The target is a bacterial tyrosine-specific protein phosphatase domain-containing protein.

Target sequence: MNYRKTNNKPDTVFEVENDRFFAGGYPYNPGAKDRCEVLAYLLDKGIDAFIDLTEEDELVHYEKFLPAGVTGAKRVQYIRFEIEDYSVCDKETMRKIIAKINGFLESGLKVYLHSRGGVGRTGLVIGCWLKSRGCTFDDAIKIMAEMFKETAASAYTTLPDNKIQIDFIKNYS

Starting nanobody, numbered sequentially along the chain: QVQLQESGGGLVQPGGSLRLSCAASGSISSVYLLGWYRQPPGKQREWVATISRSGIIAYADSVKGRFAISRDNAKNTVYLQMNDLKPEDTAVYYCNAFKVRRNSWGQGTQVTVSS

Folding the sequences together gives this model.
């Protein structure tokens, strides 16, 4: 596998809305030869806002590497909404996450929504976001399956792949 | 590809009503959501209302109770009935069709609410 830094989309990243709303896995891998490869790709695509669904102590933090907006540099926004791995959040928290996504998009910002693997918690939020826009559960599942095809993980699993998360999307209103 | 054509915009006094229409044609069988966005002067395009292919409707908070979206499946046309119009509703209104990852847009129709 010949992976190139700037012009190739990482196989852990997919688009929810072309060139506006990106989603996927954790964009920093300290164990890799190029630990910032995914992060660099996303910044090159013009991502303005990162929404991190991982817990505070789950992974090595990357947000310190984001442009801070000092001395004329563009600010890249970062916000964490902790969701326990393989789990859900309450509906109030989900509404806050969706409101933040929509606020960023409506401000003209490009968004990256992620968890660790870009499958469970990421799929949970995307499914609920689609339903908030009026999609039925069945349509949200079909849409997510199609957008997830861009990733390597789509060969092995679905977006999301956990029954509790799927049931949360089904019952979200 | 999906083609979208809006109509029904115009000048109206505050408290008045307009009905926007959007005729959809082309590959519409794969469209999941049809709806309306608007772009006020000097601002970014914002979501107004959507209707799913099964008839589920969602509205932005700013228009709930005043606007009503509907569709005529036989004509592949979506409508936005806008009542109790306010100056802040002044915008170019765009019809939108959402497919997976892609949005198709109409050319827009101007709505101006002014005394």
């Amino acid at each position: 596998m010949n992976y190139r830094k700037t012009n190739n989309k990482p196989d852990t990243v997919f688009e929810v809305e072309n060139d506006r709303f990106f989603a996927g896995g954790y964009p920093y891998n300290p164990g890799a030869k190029d630990r910032c490869e995914v992060l660099a790709y996303l910044l090159d695509k013009g991502i303005d806002a990162f929404i991190d669904l991982t817990e505070e102590d789950e992974l090595v933090h990357y947000e310190k590497f984001l442009p801070a907006g000092v001395t004329g540099a563009k600010r890249v926004q970062y916000i964490r909404f902790e969701i326990e791995d393989y789990s859900v959040c309450d509906k109030e928290t989900m509404r806050k996450i969706i409101a933040k996504i929509n606020g960023f998009l409506e401000s003209g910002l490009k968004v990256y929504l992620h968890s660790r693997g870009g499958v469970g918690r990421t799929g949970l939020v995307i499914g609920c976001w689609l339903k908030s826009r009026g999609c039925t559960f069945d349509d949200a599942i079909k849409i997510m399956a199609e957008m997830f095809k861009e990733t390597a993980a789509s060969a092995y699993t679905t977006l999301p792949d956990n029954k509790i998360q799927i049931d949360f999307i089904k019952n979200y209103s | 590809q999906v083609q979208l054509q809006e109509s029904g915009g115009g000048l109206v006094q505050p408290g008045g009503s307009l009905r926007l229409s959007c005729a959809a044609s082309g590959s519409i069988s794969s469209v999941y959501l049809l709806g309306w966005y608007r772009q006020p002067p000097g601002k970014q395009r914002e979501w107004v209302a959507t209707i799913s292919r099964s008839g589920i409707i969602a509205y932005a908070d700013s228009v709930k109770g005043r606007f009503a979206i509907s569709r005529d499946n036989a004509k592949n046309t979506v409508y936005l009935q806008m009542n109790d119009l306010k100056p802040e509703d002044t915008a170019v209104y765009y019809c939108n069709a959402f497919k997976v990852r892609r949005n198709s847009w109409g050319q827009g129709t101007q709505v101006t609410v002014s005394s």

Every structure and every effect on binding here comes from a computer prediction, and none has been measured.

## Design 1: S52T, R53L, R101W

We begin by modeling S52T, R53L and R101W, and together they appear to impair binding. In the starting binder, Ser52 grazes the target's Gly134 and Thr136, and Arg53, beside it in CDR2, forms a salt bridge with Asp139. Arg101, in CDR3, pairs with the target's Glu150, lies against Glu15 and Met147, and hydrogen-bonds to the backbone of Asn18 and Glu146.

The variant has no reliable placement on the target. Losing both positive charges beside acidic residues is a plausible cause, and the starting sequence remains the current lead.

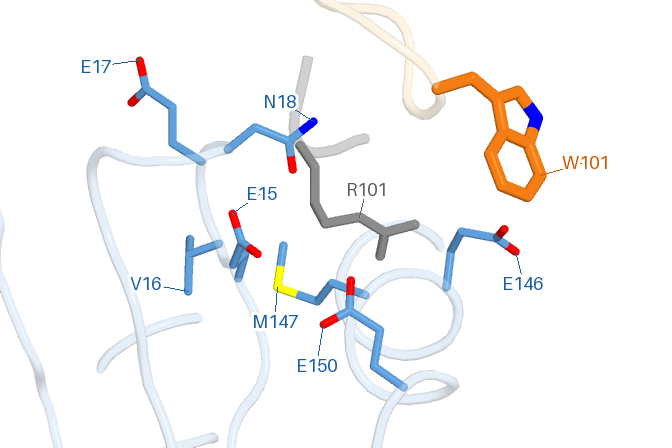
R101W laid onto the earlier pose near the target's Glu15, Asn18, Met147 and Glu150, with the old side chain gray, the new one orange and target residues blue. Dashes in these pictures mark polar contacts in a single prediction; some don't hold up in repeat predictions, and the text doesn't count them.

## Design 2: Y32N, S54H, F98Y

The Y32N, S54H and F98Y variant is one to drop, with weaker predicted binding. The binder's Tyr32, in CDR1, and Phe98, in CDR3, both rest on Ile143 of a target helix. Tyr32 also touches Asp139, while Ser54 only brushes Thr136. Small, polar asparagine may cover Ile143 poorly, but the pose becomes uncertain and we cannot separate the three replacements.

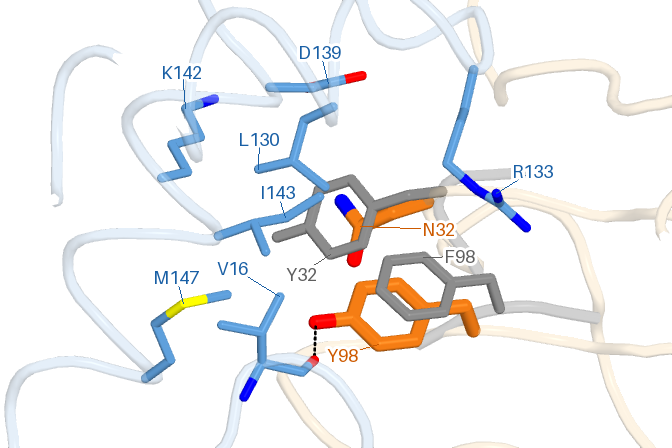
Y32N and F98Y near the target's Val16, Asp139 and Ile143.

## Design 3: Y32G, S54W, I56F

If we introduce Y32G, S54W and I56F, the predicted verdict is impairment. Glycine removes the ring that covers the target's Asp139 and Ile143. Meanwhile, large rings arrive in CDR2, where Ser54 and Ile56 face the target loop at Thr136 and Gly134. No dependable pose emerges, perhaps because we leave a gap in one place and crowd another.

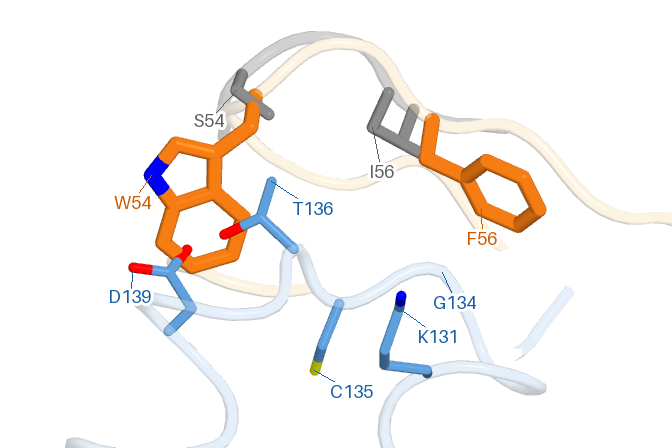
I56F and S54W laid onto the earlier pose beside the target's Gly134, Cys135 and Thr136.

## Design 4: R101H

With R101H installed, the nanobody is expected to be an inferior binder. This replacement stands alone, so the loss of a credible pose traces to position 101. Histidine is shorter than arginine and mostly neutral. It probably cannot both lie along the target's Met147 and supply a charge to Glu150.

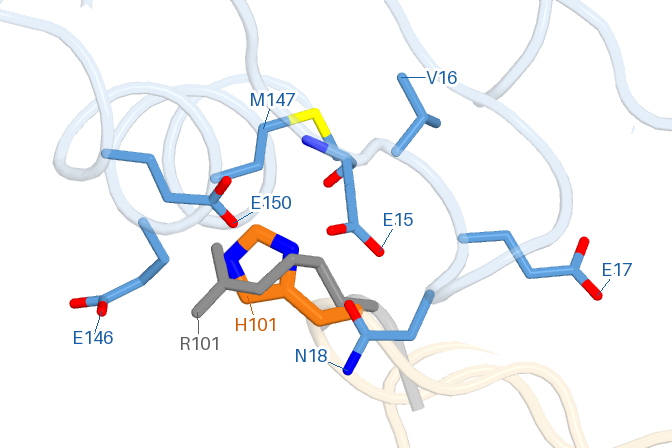
R101H among the target's Glu15, Asn18, Glu146, Met147 and Glu150.

## Design 5: L33R, I56T, F98I

By the model's reckoning, the L33R, I56T and F98I variant binds more weakly than the current lead. The binder's Leu33 sits against the target's Arg133, Gly134 and Cys135, so an arginine here could meet a like charge. The other replacements shrink the side chains touching Gly134 and Ile143. Any of these might contribute, since the variant finds no clear position.

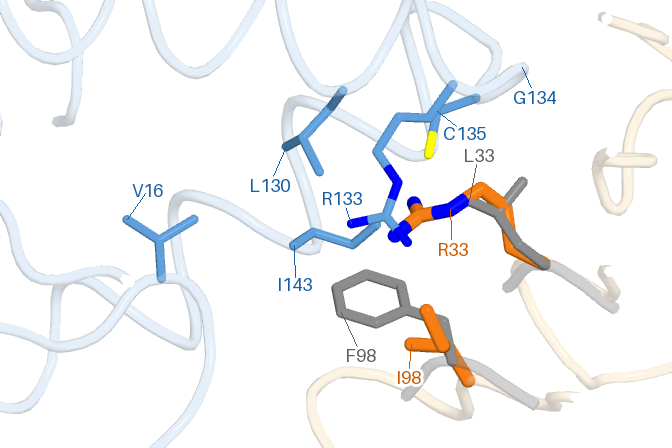
L33R and F98I laid onto the earlier pose near the target's Arg133, Gly134 and Ile143.

## Design 6: T50P, A58L, R101V

Here T50P, A58L and R101V lower predicted binding, and the pose is again unresolved. The binder's Thr50 hydrogen-bonds to the backbone of the target's Arg133, and proline has no hydroxyl to offer. Leucine adds bulk where Ala58 skims target residues 132 to 134. Valine gives up the salt bridge to Glu150, which may be damaging enough by itself.

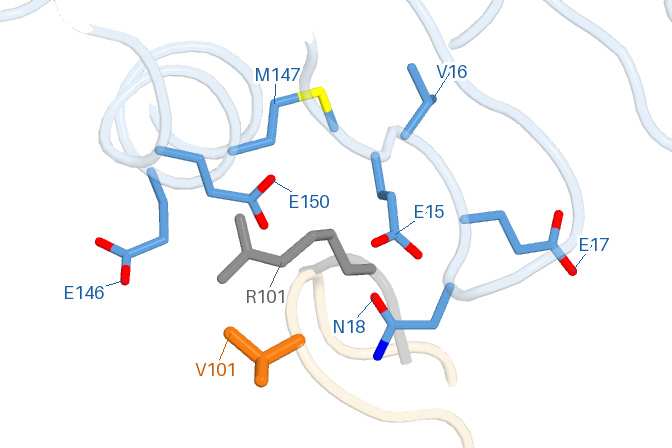
R101V laid onto the earlier pose near the target's Glu15, Met147 and Glu150.

## Design 7: Y32F, S54L, R102G

Next we model Y32F, S54L and R102G, which appear to impair binding. Phenylalanine retains the ring facing the target's Ile143, and the binder's Ser54 and Arg102 have only glancing contacts, with Thr136 and Asn18 respectively. Yet the variant cannot be placed with confidence. The contacts do not explain why, though glycine could loosen CDR3 right beside Arg101.

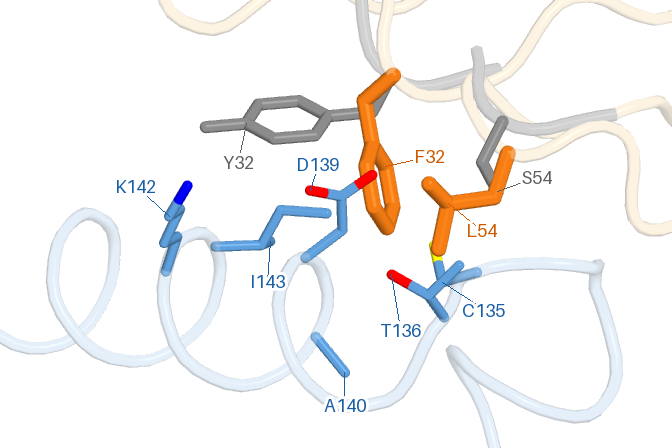
Y32F and S54L laid onto the earlier pose near the target's Thr136, Asp139 and Ile143.

## Design 8: T50W

The T50W variant is predicted to bind worse, so we drop it. Tryptophan replaces the small hydroxyl-bearing side chain at a position that hydrogen-bonds to the target's Arg133 backbone, and no trustworthy pose remains. With proline also appearing in a weaker design, we can infer that this spot suits a compact hydrogen-bonding residue.

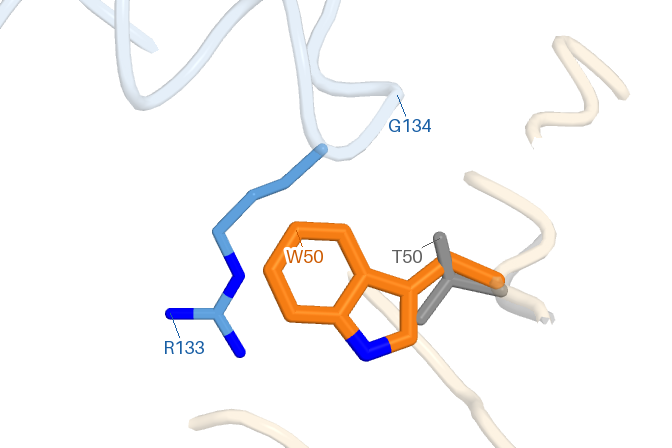
T50W laid onto the earlier pose beside the target's Arg133 and Gly134.

## Design 9: S54D

If S54D is introduced, the computed verdict is improvement. The binder's Ser54 just reaches the target's Thr136, whereas Asp54 sits near Asp139. Like charges ought to repel, so this contact does not explain the gain. Elsewhere, the binder's Ile56 now meets Thr136, and Phe98 touches Leu130 as well as Ile143, hinting at a small adjustment in fit. This design becomes the current lead.

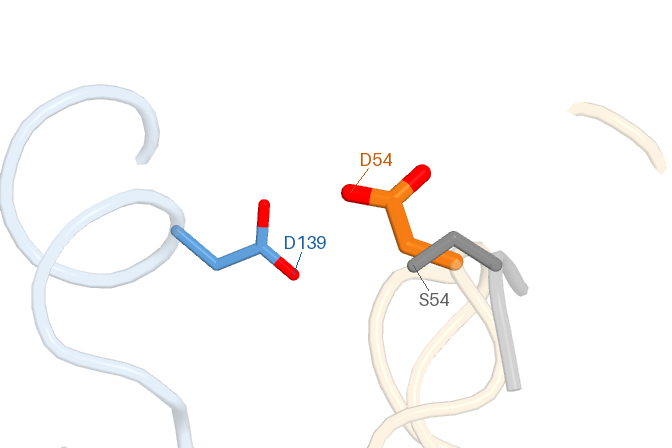
S54D near the target's Asp139, with the old binder laid onto the new pose.

## Design 10: I56T, N96Q

With I56T and N96Q installed, we expect an inferior binder. Threonine touches the target's Thr136 just as isoleucine does, and glutamine, like asparagine, makes only slight contact with Arg133. These unchanged contacts leave the decline unexplained, and we keep neither replacement.

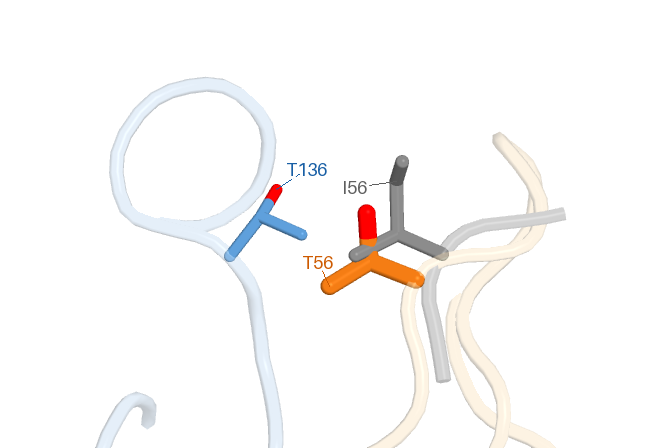
I56T beside the target's Thr136.

## Design 11: Y32F, I56Q, F98Y

By the model's reckoning, the Y32F, I56Q and F98Y variant binds more strongly than the current lead. The binder's Tyr98 stays on the target's Ile143, gives up Leu130, and uses its new hydroxyl to hydrogen-bond to the backbone of Val16. Phe32 keeps Ile143 but leaves Asp139, and Gln56 maintains the contact with Thr136. The binder's Asn96 also gains a hydrogen bond to Arg133, and Thr50 settles against Gly134.

The bond to Val16 is an attractive explanation, but nothing isolates it. Notice that Y32F and F98Y each appeared earlier in a weaker combination, so a group's result says little about each member. All three replacements carry forward.

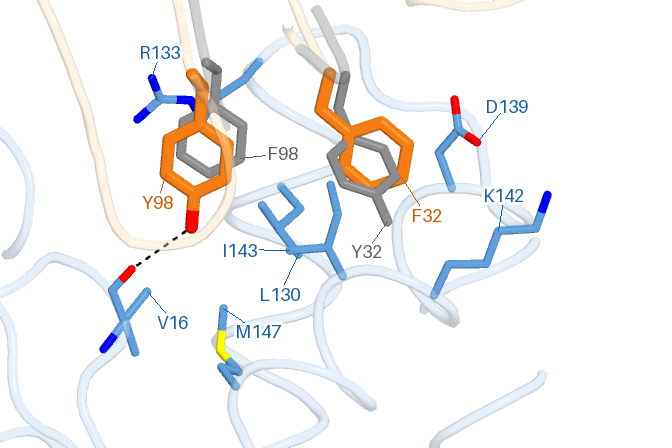
F98Y and Y32F near the target's Val16, Leu130, Asp139 and Ile143.

## Design 12: A58L, Y98K, R101T

Here A58L, Y98K and R101T lower predicted binding sharply. Lysine removes the ring on the target's Ile143 and the hydroxyl that reaches Val16. Threonine cannot replace Arg101's salt bridge to Glu150, and leucine may crowd Gly134, which Ala58 touches. The pose becomes unreliable, plausibly because neighboring CDR3 anchors go together, and the current lead stays.

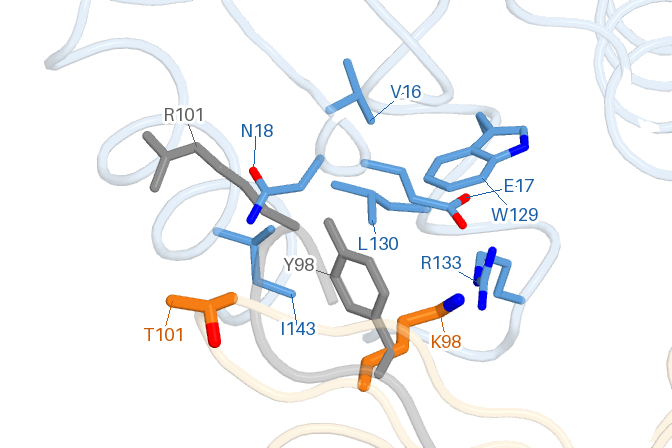
R101T and Y98K laid onto the earlier pose near the target's Val16, Asn18 and Ile143.

## Design 13: F32I, Y98W, R101H

Now we model F32I, Y98W and R101H, and they appear to impair binding severely, leaving no convincing pose. Both binder rings on the target's Ile143 change, and tryptophan lacks the hydroxyl for Val16. R101H was unfavorable alone, so we cannot judge the other replacements from this result.

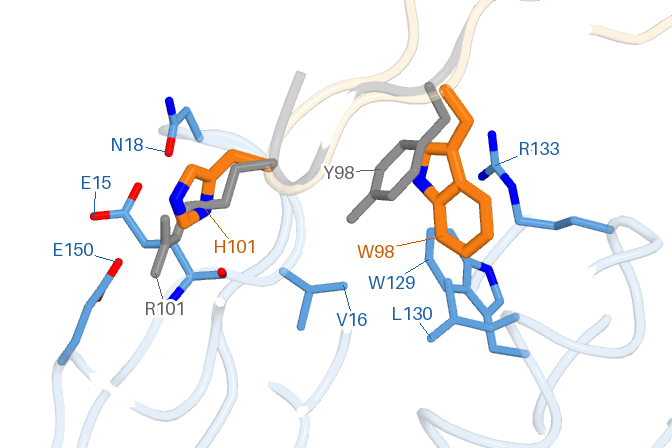
R101H and Y98W laid onto the earlier pose near the target's Val16, Leu130 and Glu150.

## Design 14: F32T, I57A

The F32T and I57A variant is a keeper, predicted to bind better. The binder's Thr32 touches both Asp139 and Ile143 on the target, where phenylalanine touches only Ile143. Evidently a ring is not essential here. Position 57 has no steady contact before or after. The binder's Asp54 is no longer close to Asp139, which may ease repulsion, although Gln56 loses Thr136. Both replacements enter the current lead, with the credit undivided.

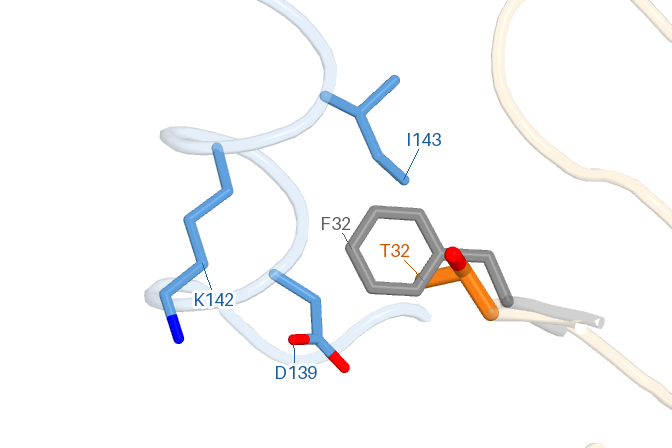
F32T near the target's Asp139, Lys142 and Ile143.

## Design 15: T32F, A58G, K99M

If we introduce T32F, A58G and K99M, the predicted verdict is improvement. The restored Phe32 touches the target's Asp139 and Ile143, as threonine does. Gly58 has lighter contact with Gly134 than alanine, and neither lysine nor methionine at 99 engages the target steadily.

The larger changes lie elsewhere. The binder's Leu33 gains contact with Arg133 and Gly134, and framework Gln44 with Gly108. Trp47 loses its hydrogen bond to the Arg133 backbone, and both it and Thr50 leave Gly134. The binder may sit better against this loop, though the contacts single out no cause. This is our new current lead.

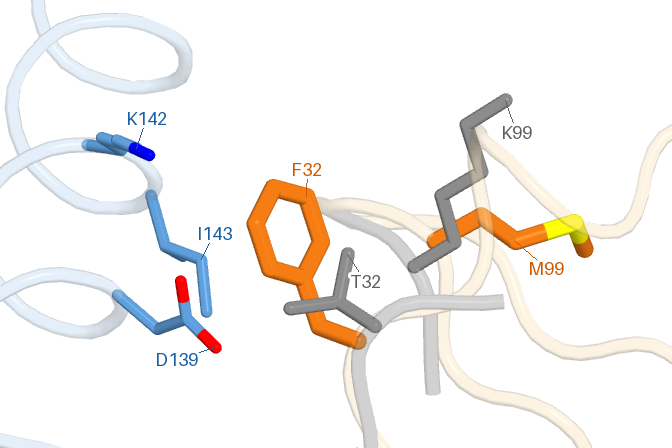
T32F and K99M, with the target's Asp139, Lys142 and Ile143.

## Design 16: D54S, A57Q, R101L

With D54S, A57Q and R101L installed, the binder is expected to be far inferior. Serine undoes the earlier favorable replacement at 54, where aspartate now touches the target's Thr136 and is again near Asp139. Glutamine enlarges a residue that only grazes Gly134. Leucine might still cover Met147, but it cannot form a salt bridge with Glu150. Once more, a design without Arg101 has no dependable pose, and we set it aside.

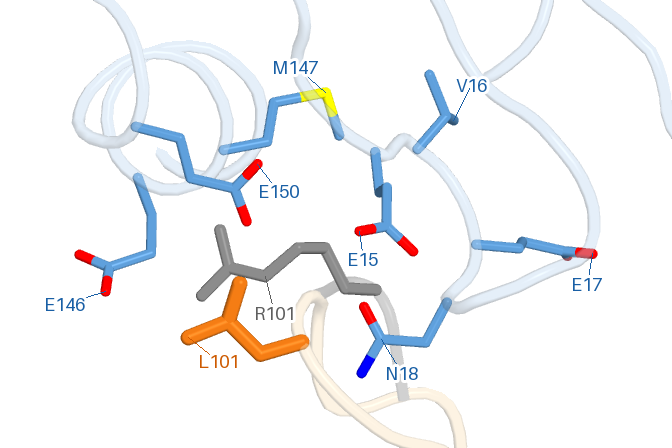
R101L laid onto the earlier pose near the target's Asn18, Met147 and Glu150.

## Design 17: F32E, R53F, Y59F

By the model's reckoning, the F32E, R53F and Y59F variant binds far more weakly than the current lead. The binder's Glu32 keeps the target's Ile143 but loses Asp139, possibly through charge repulsion. Position 53 has no steady contact with either side chain, and Phe59 loses tyrosine's faint contact with Ser132.

The whole pose shifts. The binder's Arg45 gains a salt bridge with Glu106, and Trp47 regains its contacts with the Arg133 backbone and Gly134. However, Leu33 leaves those two residues, and Tyr37 loses its hydrogen bond to Arg133. The new contacts apparently do not compensate.

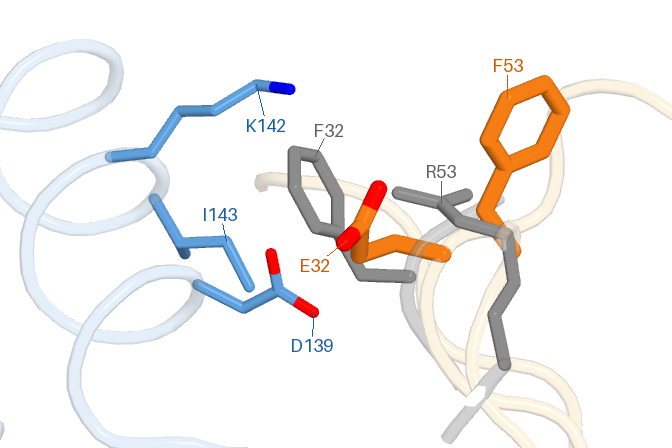
F32E and R53F, with the target's Asp139, Lys142 and Ile143.

## What this target wants

The best overall is design 15, predicted to bind far better than the start, with a confidently modeled interface. It carries Y32F, S54D, I56Q, I57A, A58G, F98Y and K99M.

Final sequence: QVQLQESGGGLVQPGGSLRLSCAASGSISSVFLLGWYRQPPGKQREWVATISRDGQAGYADSVKGRFAISRDNAKNTVYLQMNDLKPEDTAVYYCNAYMVRRNSWGQGTQVTVSS

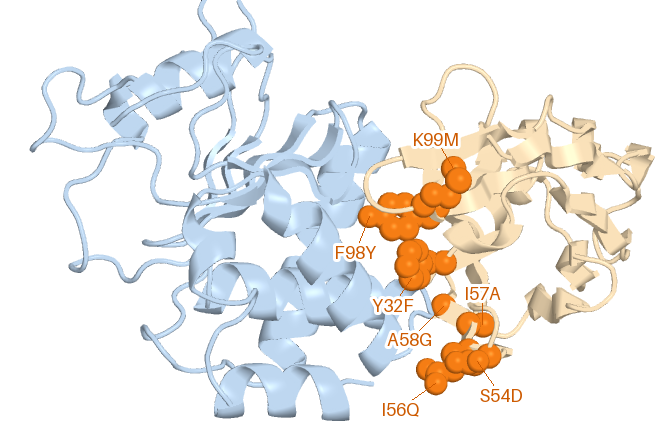
The final complex, with the target pale blue, the binder pale orange and the side chains that differ from the start as orange spheres.

The predictions favor arginine at binder position 101, long enough to lie along the target's Met147 and charged to pair with Glu150, while its backbone bonds to Val16 and Asn18. Every design replacing it fares worse, although only histidine is tested alone.

Around the target's Ile143, they favor hydrophobic cover from the binder's Phe32, Tyr98 and Val100, with the Tyr98 hydroxyl reaching the Val16 backbone. Threonine also serves at 32.

Along target residues 133 to 136, they favor the binder's Leu33 for nonpolar contact and Tyr37, Thr50 and Ser52 for hydrogen bonds. Asp54 and Gln56 lie against Thr136, and aspartate is preferred to serine despite the nearby Asp139.

The clearest things to avoid are losing Arg101 and putting a bulky residue at 50. More tentatively, since these come only in combinations, the predictions disfavor large side chains at 54 and 58, a positive charge at 33 or 98, and a negative charge at 32.